# Side-chain changes in a minibinder against a Rhodospirillales pyrophosphokinase

The target was 2-amino-4-hydroxy-6-hydroxymethyldihydropteridine pyrophosphokinase from Rhodospirillales.

Target sequence: MFMILIALGANLPLTDDGSPYDTCFHAVEEMQKIETIHLVAVSSWYRTRPVPPDPTQPDFCNGVVRFSGAPDPVALLEALHEIEARFGRVRSVPNAARTLDLDLIDVNGMVRETGSPILPHPRAHLRTFVLRPLLDVAPDWVHPLLLRPARELFSALPERAEGEIRLW

Starting binder sequence: QNPIADMSFEEKKATVKRLLEEGKYDELVAIKDAYAAEAAANGGVMTEDDAQVFAEAMYAVHRLEKQQ

Structure prediction before any mutation:
Amino acid sequence: MFMILIALGANLPLTDDGSPYDTCFHAVEEMQKIETIHLVAVSSWYRTRPVPPDPTQPDFCNGVVRFSGAPDPVALLEALHEIEARFGRVRSVPNAARTLDLDLIDVNGMVRETGSPILPHPRAHLRTFVLRPLLDVAPDWVHPLLLRPARELFSALPERAEGEIRLW
Amino acid sequence: QNPIADMSFEEKKATVKRLLEEGKYDELVAIKDAYAAEAAANGGVMTEDDAQVFAEAMYAVHRLEKQQ
């Protein structure tokens, strides 16, 4: 199965008058500049609550983006880290936490159990905030190590409380 | 029915940008929903150009919703 799946998460705006949604949108624009991959699909954007509940932490904006291509996974991870770093430097608020997380879920079905990156992502299949948007862009995805369809993995997760994940 | 299906890629991008500038919420929602329906029919797969236009339409709708 030839697809590249990258998960995005942000819980802080890029600028004071933006939102975590704006952060995620601009991150997709930056990923499109990576020459070894090509945009195929963008999920809807989802709002998720921190777990455990913490009224002092903002909700997250989460999504999954699907690309095609044949990148070197080490080089791709490095490019994603560079994007994350730039987003941290662009924030105007001096004491902001990390504004953007980019996670490699799958690179063309490759299994890498040691080194960096670990592929497929070792925890993505346990996360509603990854699997929900993943189903928007890759409903037929089969986990390349577990050999389970994404729909089965999603159905196996505990039901979330009302309002824990919803469309942004 | 994608209202901008017959436009070139550059015309599609320009149209979404113009509709955002003019505050044409219902027209942007119609474009966004048409792309979402096409993606759903194709297992989430789109051309690179259409995926970019879809992302821009979603963003434009988001921007207008925040201006309430």

All structures and binding effects described here were computed, not measured.

## Variant 1: Glu56Lys and Met58Gln

With Glu56Lys and Met58Gln, both in the binder's third helix, predicted affinity rose sharply. Glu56 had only grazed target Phe25, whereas Lys56 formed a salt bridge with target Glu29. Met58 had rested against target Val42, with a backbone hydrogen bond to target Tyr21; Gln58 hydrogen-bonded to the target's Trp45 and Ser43 backbone.

Both a complementary charge and an amide able to donate and accept hydrogen bonds plausibly helped, though their contributions could not be separated. This variant became the working design.

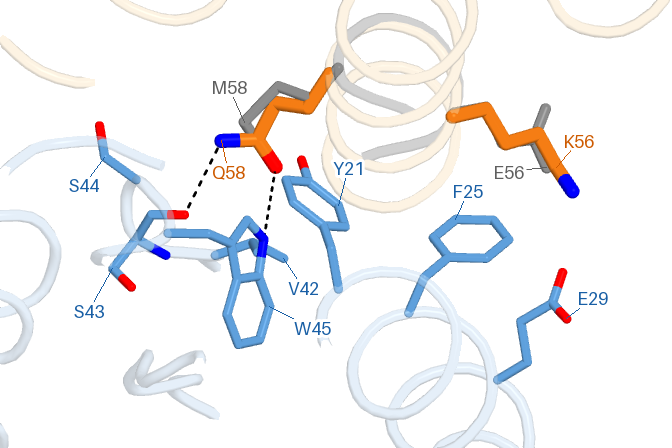
Met58Gln and Glu56Lys, with old side chains in gray, new ones in orange, and target residues including Glu29, Ser43 and Trp45 in blue. Only one of the repeated predictions is pictured each time, with dashes for its possible hydrogen bonds; a bond that most other predictions lack is treated as absent in the text.

## Variant 2: Met46Ile and Gln58Asn

Met46Ile, in the binder loop preceding helix 3, and Gln58Asn were together predicted to be severely damaging. Met46 had made a backbone-to-backbone hydrogen bond with target Val40, but the variant could not be placed reliably on the target. Branched isoleucine may have strained the loop, or the shorter asparagine may have fallen short of target Ser43 and Trp45. Neither change was kept.

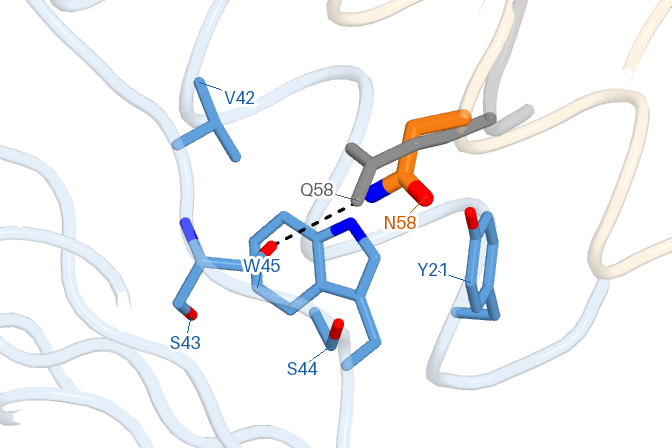
Gln58Asn beside target Tyr21, Ser43 and Trp45.

## Variant 3: Ala51Phe and Phe54Trp

Predicted affinity fell steeply with Ala51Phe and Phe54Trp in helix 3. Ala51 had nestled against target Leu39 and Val40, and Phe54 against target Val42, all strand residues. No dependable binding arrangement emerged, perhaps because one or both larger side chains could not fit between helix and strand. The working design stood.

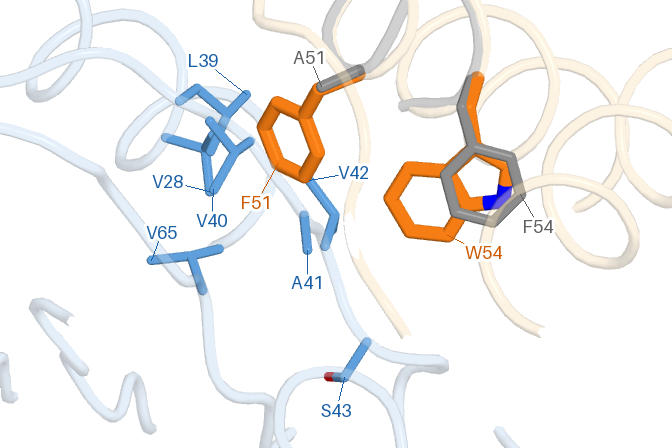
Ala51Phe and Phe54Trp laid onto the earlier design's pose, near target Leu39, Val40 and Val42.

## Variant 4: Val45Ala and Glu48Asp

The pair Val45Ala, in the loop, and Glu48Asp, in helix 3, was predicted to be highly damaging and was dropped. Val45 had touched target Val40 and Arg66, while Glu48 had lain against target His38 and hydrogen-bonded to it. Shortening the side chains may have removed these contacts, although the modelled complex was too uncertain to show this.

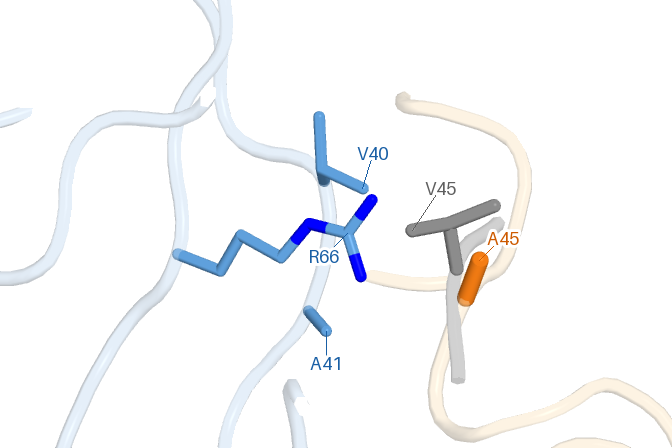
Val45Ala with target Val40, Ala41 and Arg66.

## Variant 5: Glu48Pro and Tyr59His

Glu48Pro and Tyr59His, both in helix 3, were predicted to be tolerated. Pro48 still touched target His38, without the hydrogen bond; proline is often accepted near the start of a helix. Tyr59 had packed against target Tyr21, Asp22 and Phe25, and His59 kept the aromatic contacts and the hydrogen bond to Asp22. Binder Gln52 gained a hydrogen bond to target Gln32, and binder Gln58 packed against target Trp45. With no clear net gain, the working design stayed unchanged.

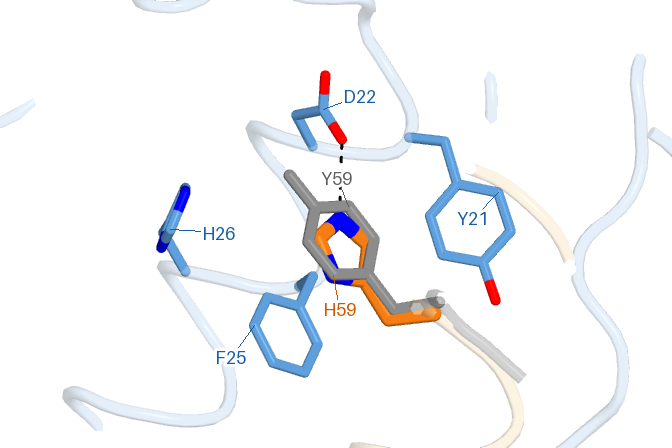
Tyr59His among target Tyr21, Asp22, Phe25 and His26.

## Variant 6: Gly43Phe and Glu48Phe

A large fall in predicted affinity followed Gly43Phe in the loop and Glu48Phe in helix 3. Gly43 had barely reached target Arg66, Val137 and Pro139, and Glu48 had engaged target His38. The variant had no well-defined position on the target and was set aside. Lost glycine flexibility or the bulk of either ring could have been responsible.

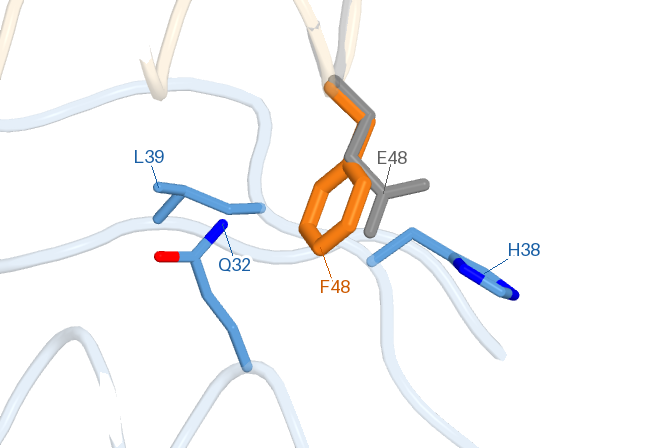
Glu48Phe superimposed on the earlier design's pose, with target Gln32, His38 and Leu39.

## Variant 7: Ala51Glu and Ala55Ile

Combining Ala51Glu and Ala55Ile in helix 3 was predicted to be very damaging. Ala51 had contacted target Leu39 and Val40, while Ala55 had only brushed target Phe25 and Val42. No reliable complex was obtained, and neither change was retained. Burying a charge against nonpolar residues is costly, and isoleucine suits helices less well than alanine, so either change might have contributed.

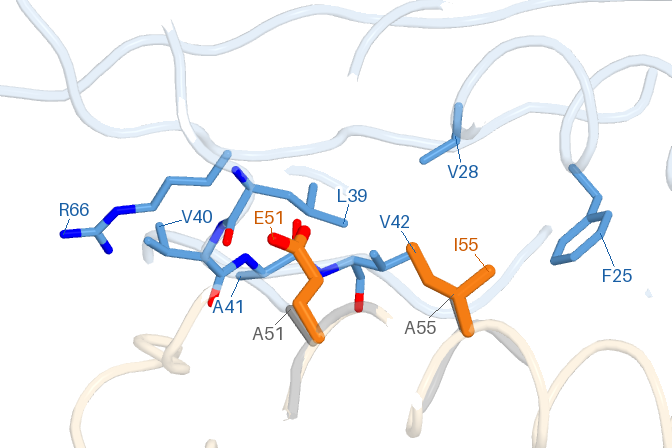
Ala51Glu and Ala55Ile overlaid on the earlier design's pose, near target Phe25, Leu39, Val40 and Val42.

## Variant 8: Ala39Arg

Predicted affinity rose with Ala39Arg, a single change in helix 2. Alanine had made no steady target contact. Arginine hydrogen-bonded to the backbone of target Val42 and Asp136 and lay against target Ser43 and Asp136, so its length and hydrogen-bond donors probably extended the interface.

Binder Gln58 also gained a backbone hydrogen bond to target Tyr21, while binder Val45, Glu48 and Ala51 lost packing against target Arg66, His38 and Val40, respectively. Arg39 joined the working design.

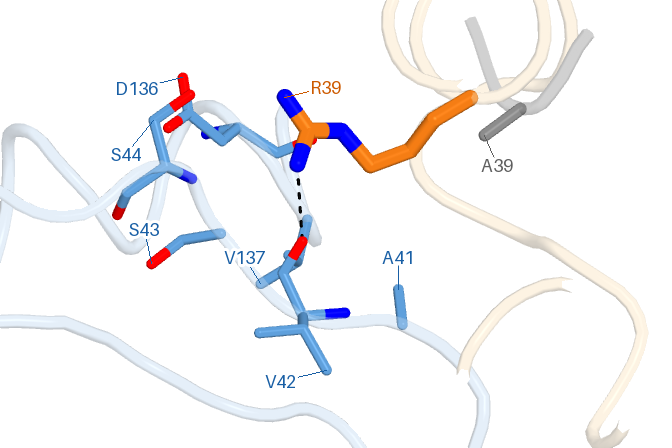
Ala39Arg with target Val42, Ser43 and Asp136.

## Variant 9: Gly44Phe and Tyr59Phe

With Gly44Phe in the loop and Tyr59Phe in helix 3, predicted affinity fell sharply. Gly44 had skimmed the target around Val40 and Arg66, but Phe44 found no steady partner. The binder shifted, leaving Phe59 against target Phe25, Val28 and Glu29, without tyrosine's contacts to Tyr21 and Asp22.

New packing by binder Glu48, His62 and Lys66 apparently did not offset the losses, which included the backbone bond between binder Met46 and target Val40. Both changes were discarded.

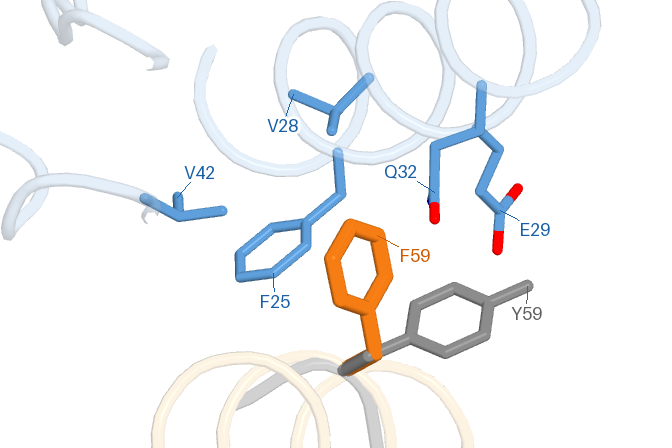
Tyr59Phe with the old binder laid onto the new pose, beside target Phe25, Val28 and Glu29.

## Variant 10: Phe54Arg

On its own, Phe54Arg in helix 3 was predicted to be severely damaging and was not kept. Phe54 touched target Val42 only lightly in the working design, yet arginine left no convincing bound arrangement. So slight a contact hardly explained the result; the ring may also have supported the binder's own fold.

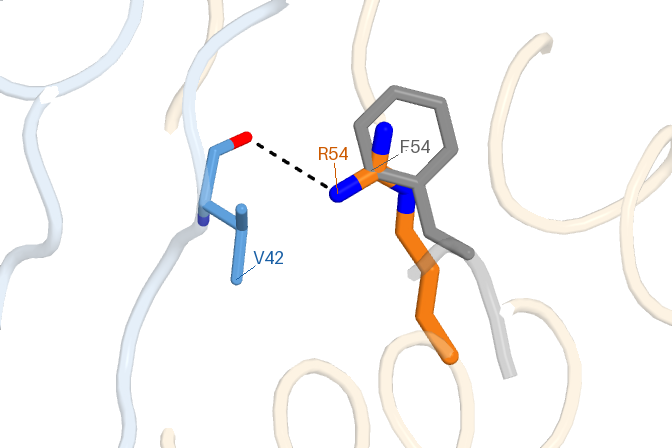
Phe54Arg next to target Val42.

## Variant 11: Tyr59Glu

Tyr59Glu produced a steep fall in predicted affinity. Glutamate still touched target Phe25 and made a backbone hydrogen bond to target Tyr21, but it placed a negative charge near target Asp22, tyrosine's former hydrogen-bond partner. Repulsion and reduced ring packing were the likely costs. The working design retained Tyr59.

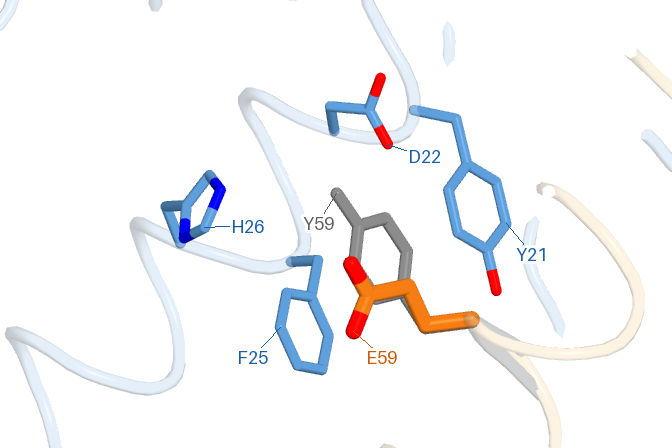
Tyr59Glu with target Tyr21, Asp22 and Phe25.

## Variant 12: Met46Tyr

The loop change Met46Tyr was predicted to be highly damaging. Like methionine, tyrosine made the backbone hydrogen bond with target Val40 and rested on target Ala41, so the contacts did not explain the loss. Met46 stayed.

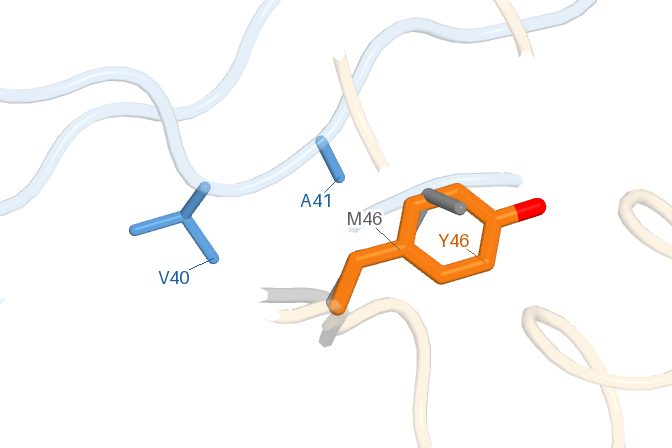
Met46Tyr alongside target Val40 and Ala41.

## Variant 13: Ala51Glu and Tyr59Lys

When Ala51Glu was paired with Tyr59Lys, predicted affinity fell far below that of the working design, which was kept. The variant could not be positioned with confidence. Glutamate may have been poorly accommodated where alanine had met target Leu39, and lysine lacked the ring that had lain against target Tyr21 and Phe25, even though its charge complemented target Asp22.

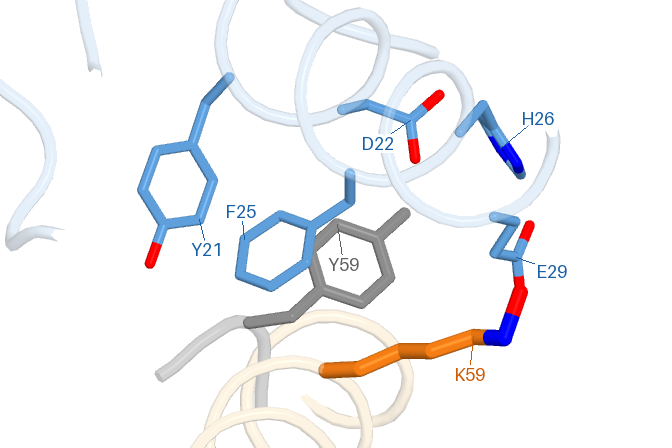
Tyr59Lys near target Tyr21, Asp22, Phe25 and Glu29.

## Variant 14: Gln58Tyr and His62Tyr

Gln58Tyr and His62Tyr in helix 3 were predicted to be strongly damaging together. Gln58 had made backbone-mediated hydrogen bonds with target Tyr21 and Ser43. His62 had hydrogen-bonded to target Ser19 and touched target Tyr21 and Trp168. The larger tyrosines may have crowded this region, but no trustworthy complex was available to check. Neither was carried forward.

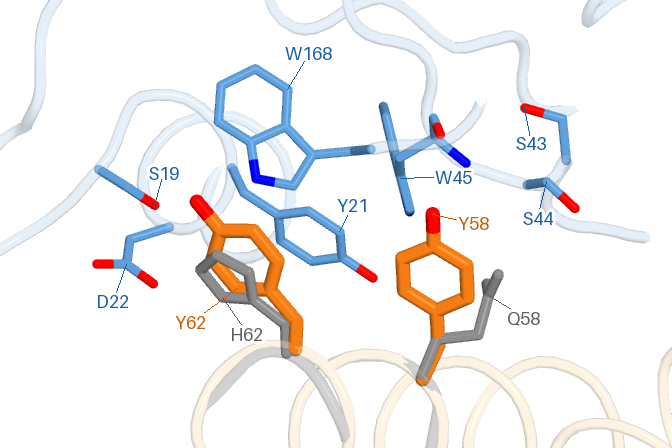
Gln58Tyr and His62Tyr laid onto the earlier design's pose, with target Ser19, Tyr21, Trp45 and Trp168.

## Variant 15: Ala55Leu and Lys66Arg

Ala55Leu and Lys66Arg, both in helix 3, were predicted to be advantageous and entered the working design. Where alanine had barely reached the target, Leu55 packed against its Phe25, Val28 and Val42. Arg66 kept lysine's hydrogen bond to the target Asp17 backbone, but exchanged a salt bridge with target Asp22 for contact with target Ser19.

Binder Ala51, Phe54 and Gln58 regained contacts with target Val40, Val42 and Trp45, respectively. Binder Val45 and Gln52 lost packing, and binder Tyr59 lost its hydrogen bond to target Asp22. Better filling of the nonpolar patch was a plausible benefit, though neither change was tested alone.

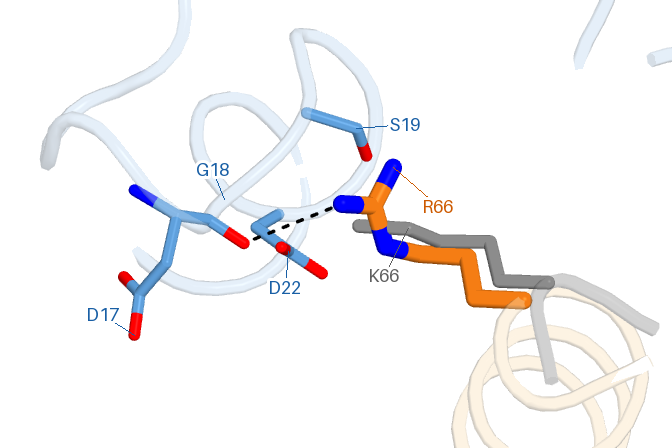
Lys66Arg with target Asp17, Gly18, Ser19 and Asp22.

## Variant 16: His62Phe

Predicted affinity held roughly steady with His62Phe in helix 3. Histidine had hydrogen-bonded to target Ser19 and Asp22 and touched target Tyr21. Phenylalanine packed against those residues and target Trp168, while binder Tyr59 recovered its bond to Asp22. These gains seemed to balance the lost hydrogen bonds, and His62 was retained.

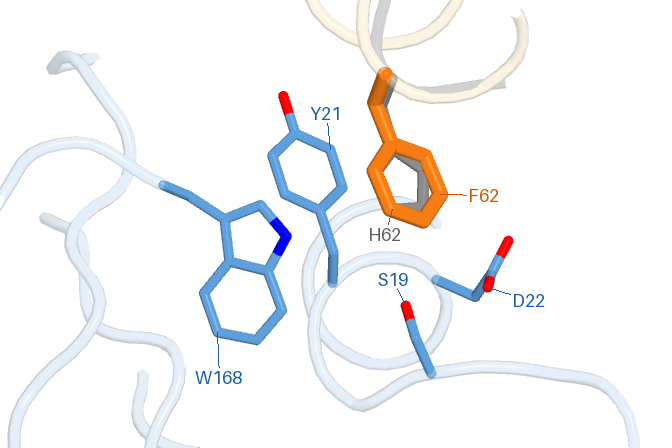
His62Phe among target Ser19, Tyr21, Asp22 and Trp168.

## The final design and what the target favored

Variant 15 was the best overall, with predicted affinity far above that of the starting binder. It carried Ala39Arg, Ala55Leu, Glu56Lys, Met58Gln and Lys66Arg.

Final binder sequence: QNPIADMSFEEKKATVKRLLEEGKYDELVAIKDAYAAERAANGGVMTEDDAQVFLKAQYAVHRLERQQ

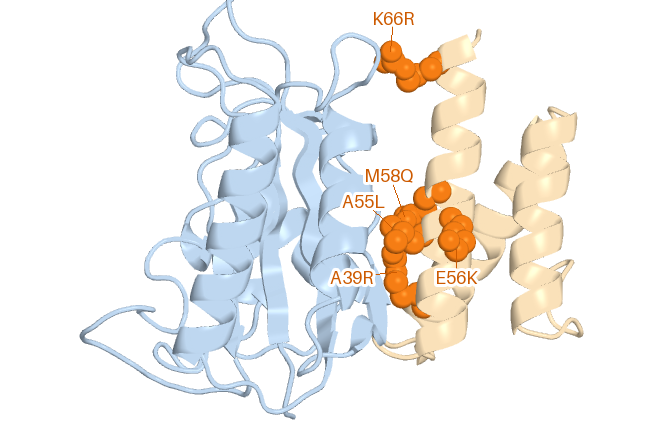
The whole final complex, with the target in pale blue, the binder in pale orange, and side chains that differ from the start as orange spheres.

The predictions favored a nonpolar face on helix 3, with small Ala51 against target Leu39 and Val40, aromatic Phe54 against target Val42, and Leu55 reaching target Phe25, Val28 and Val42. Beside this face, binder Met46 paired its backbone with target Val40, and the long binder Arg39 reached the backbone of target Val42 and Asp136.

Farther along the helix, they favored glutamine at 58 for hydrogen bonds with target Tyr21, Ser43 and Trp45, and rings near target Tyr21: tyrosine or histidine at 59, and histidine or phenylalanine at 62. Binder Arg66 reached the target loop at Asp17. Binder Lys56 belonged to a favorable pair, although its salt bridge was not among the final contacts.

The predictions argued most directly against glutamate at binder position 59, arginine at 54 and tyrosine at 46. Paired changes also suggested avoiding bulk or charge at 51, large rings in place of the loop glycines, and shorter or bulkier replacements for Gln58.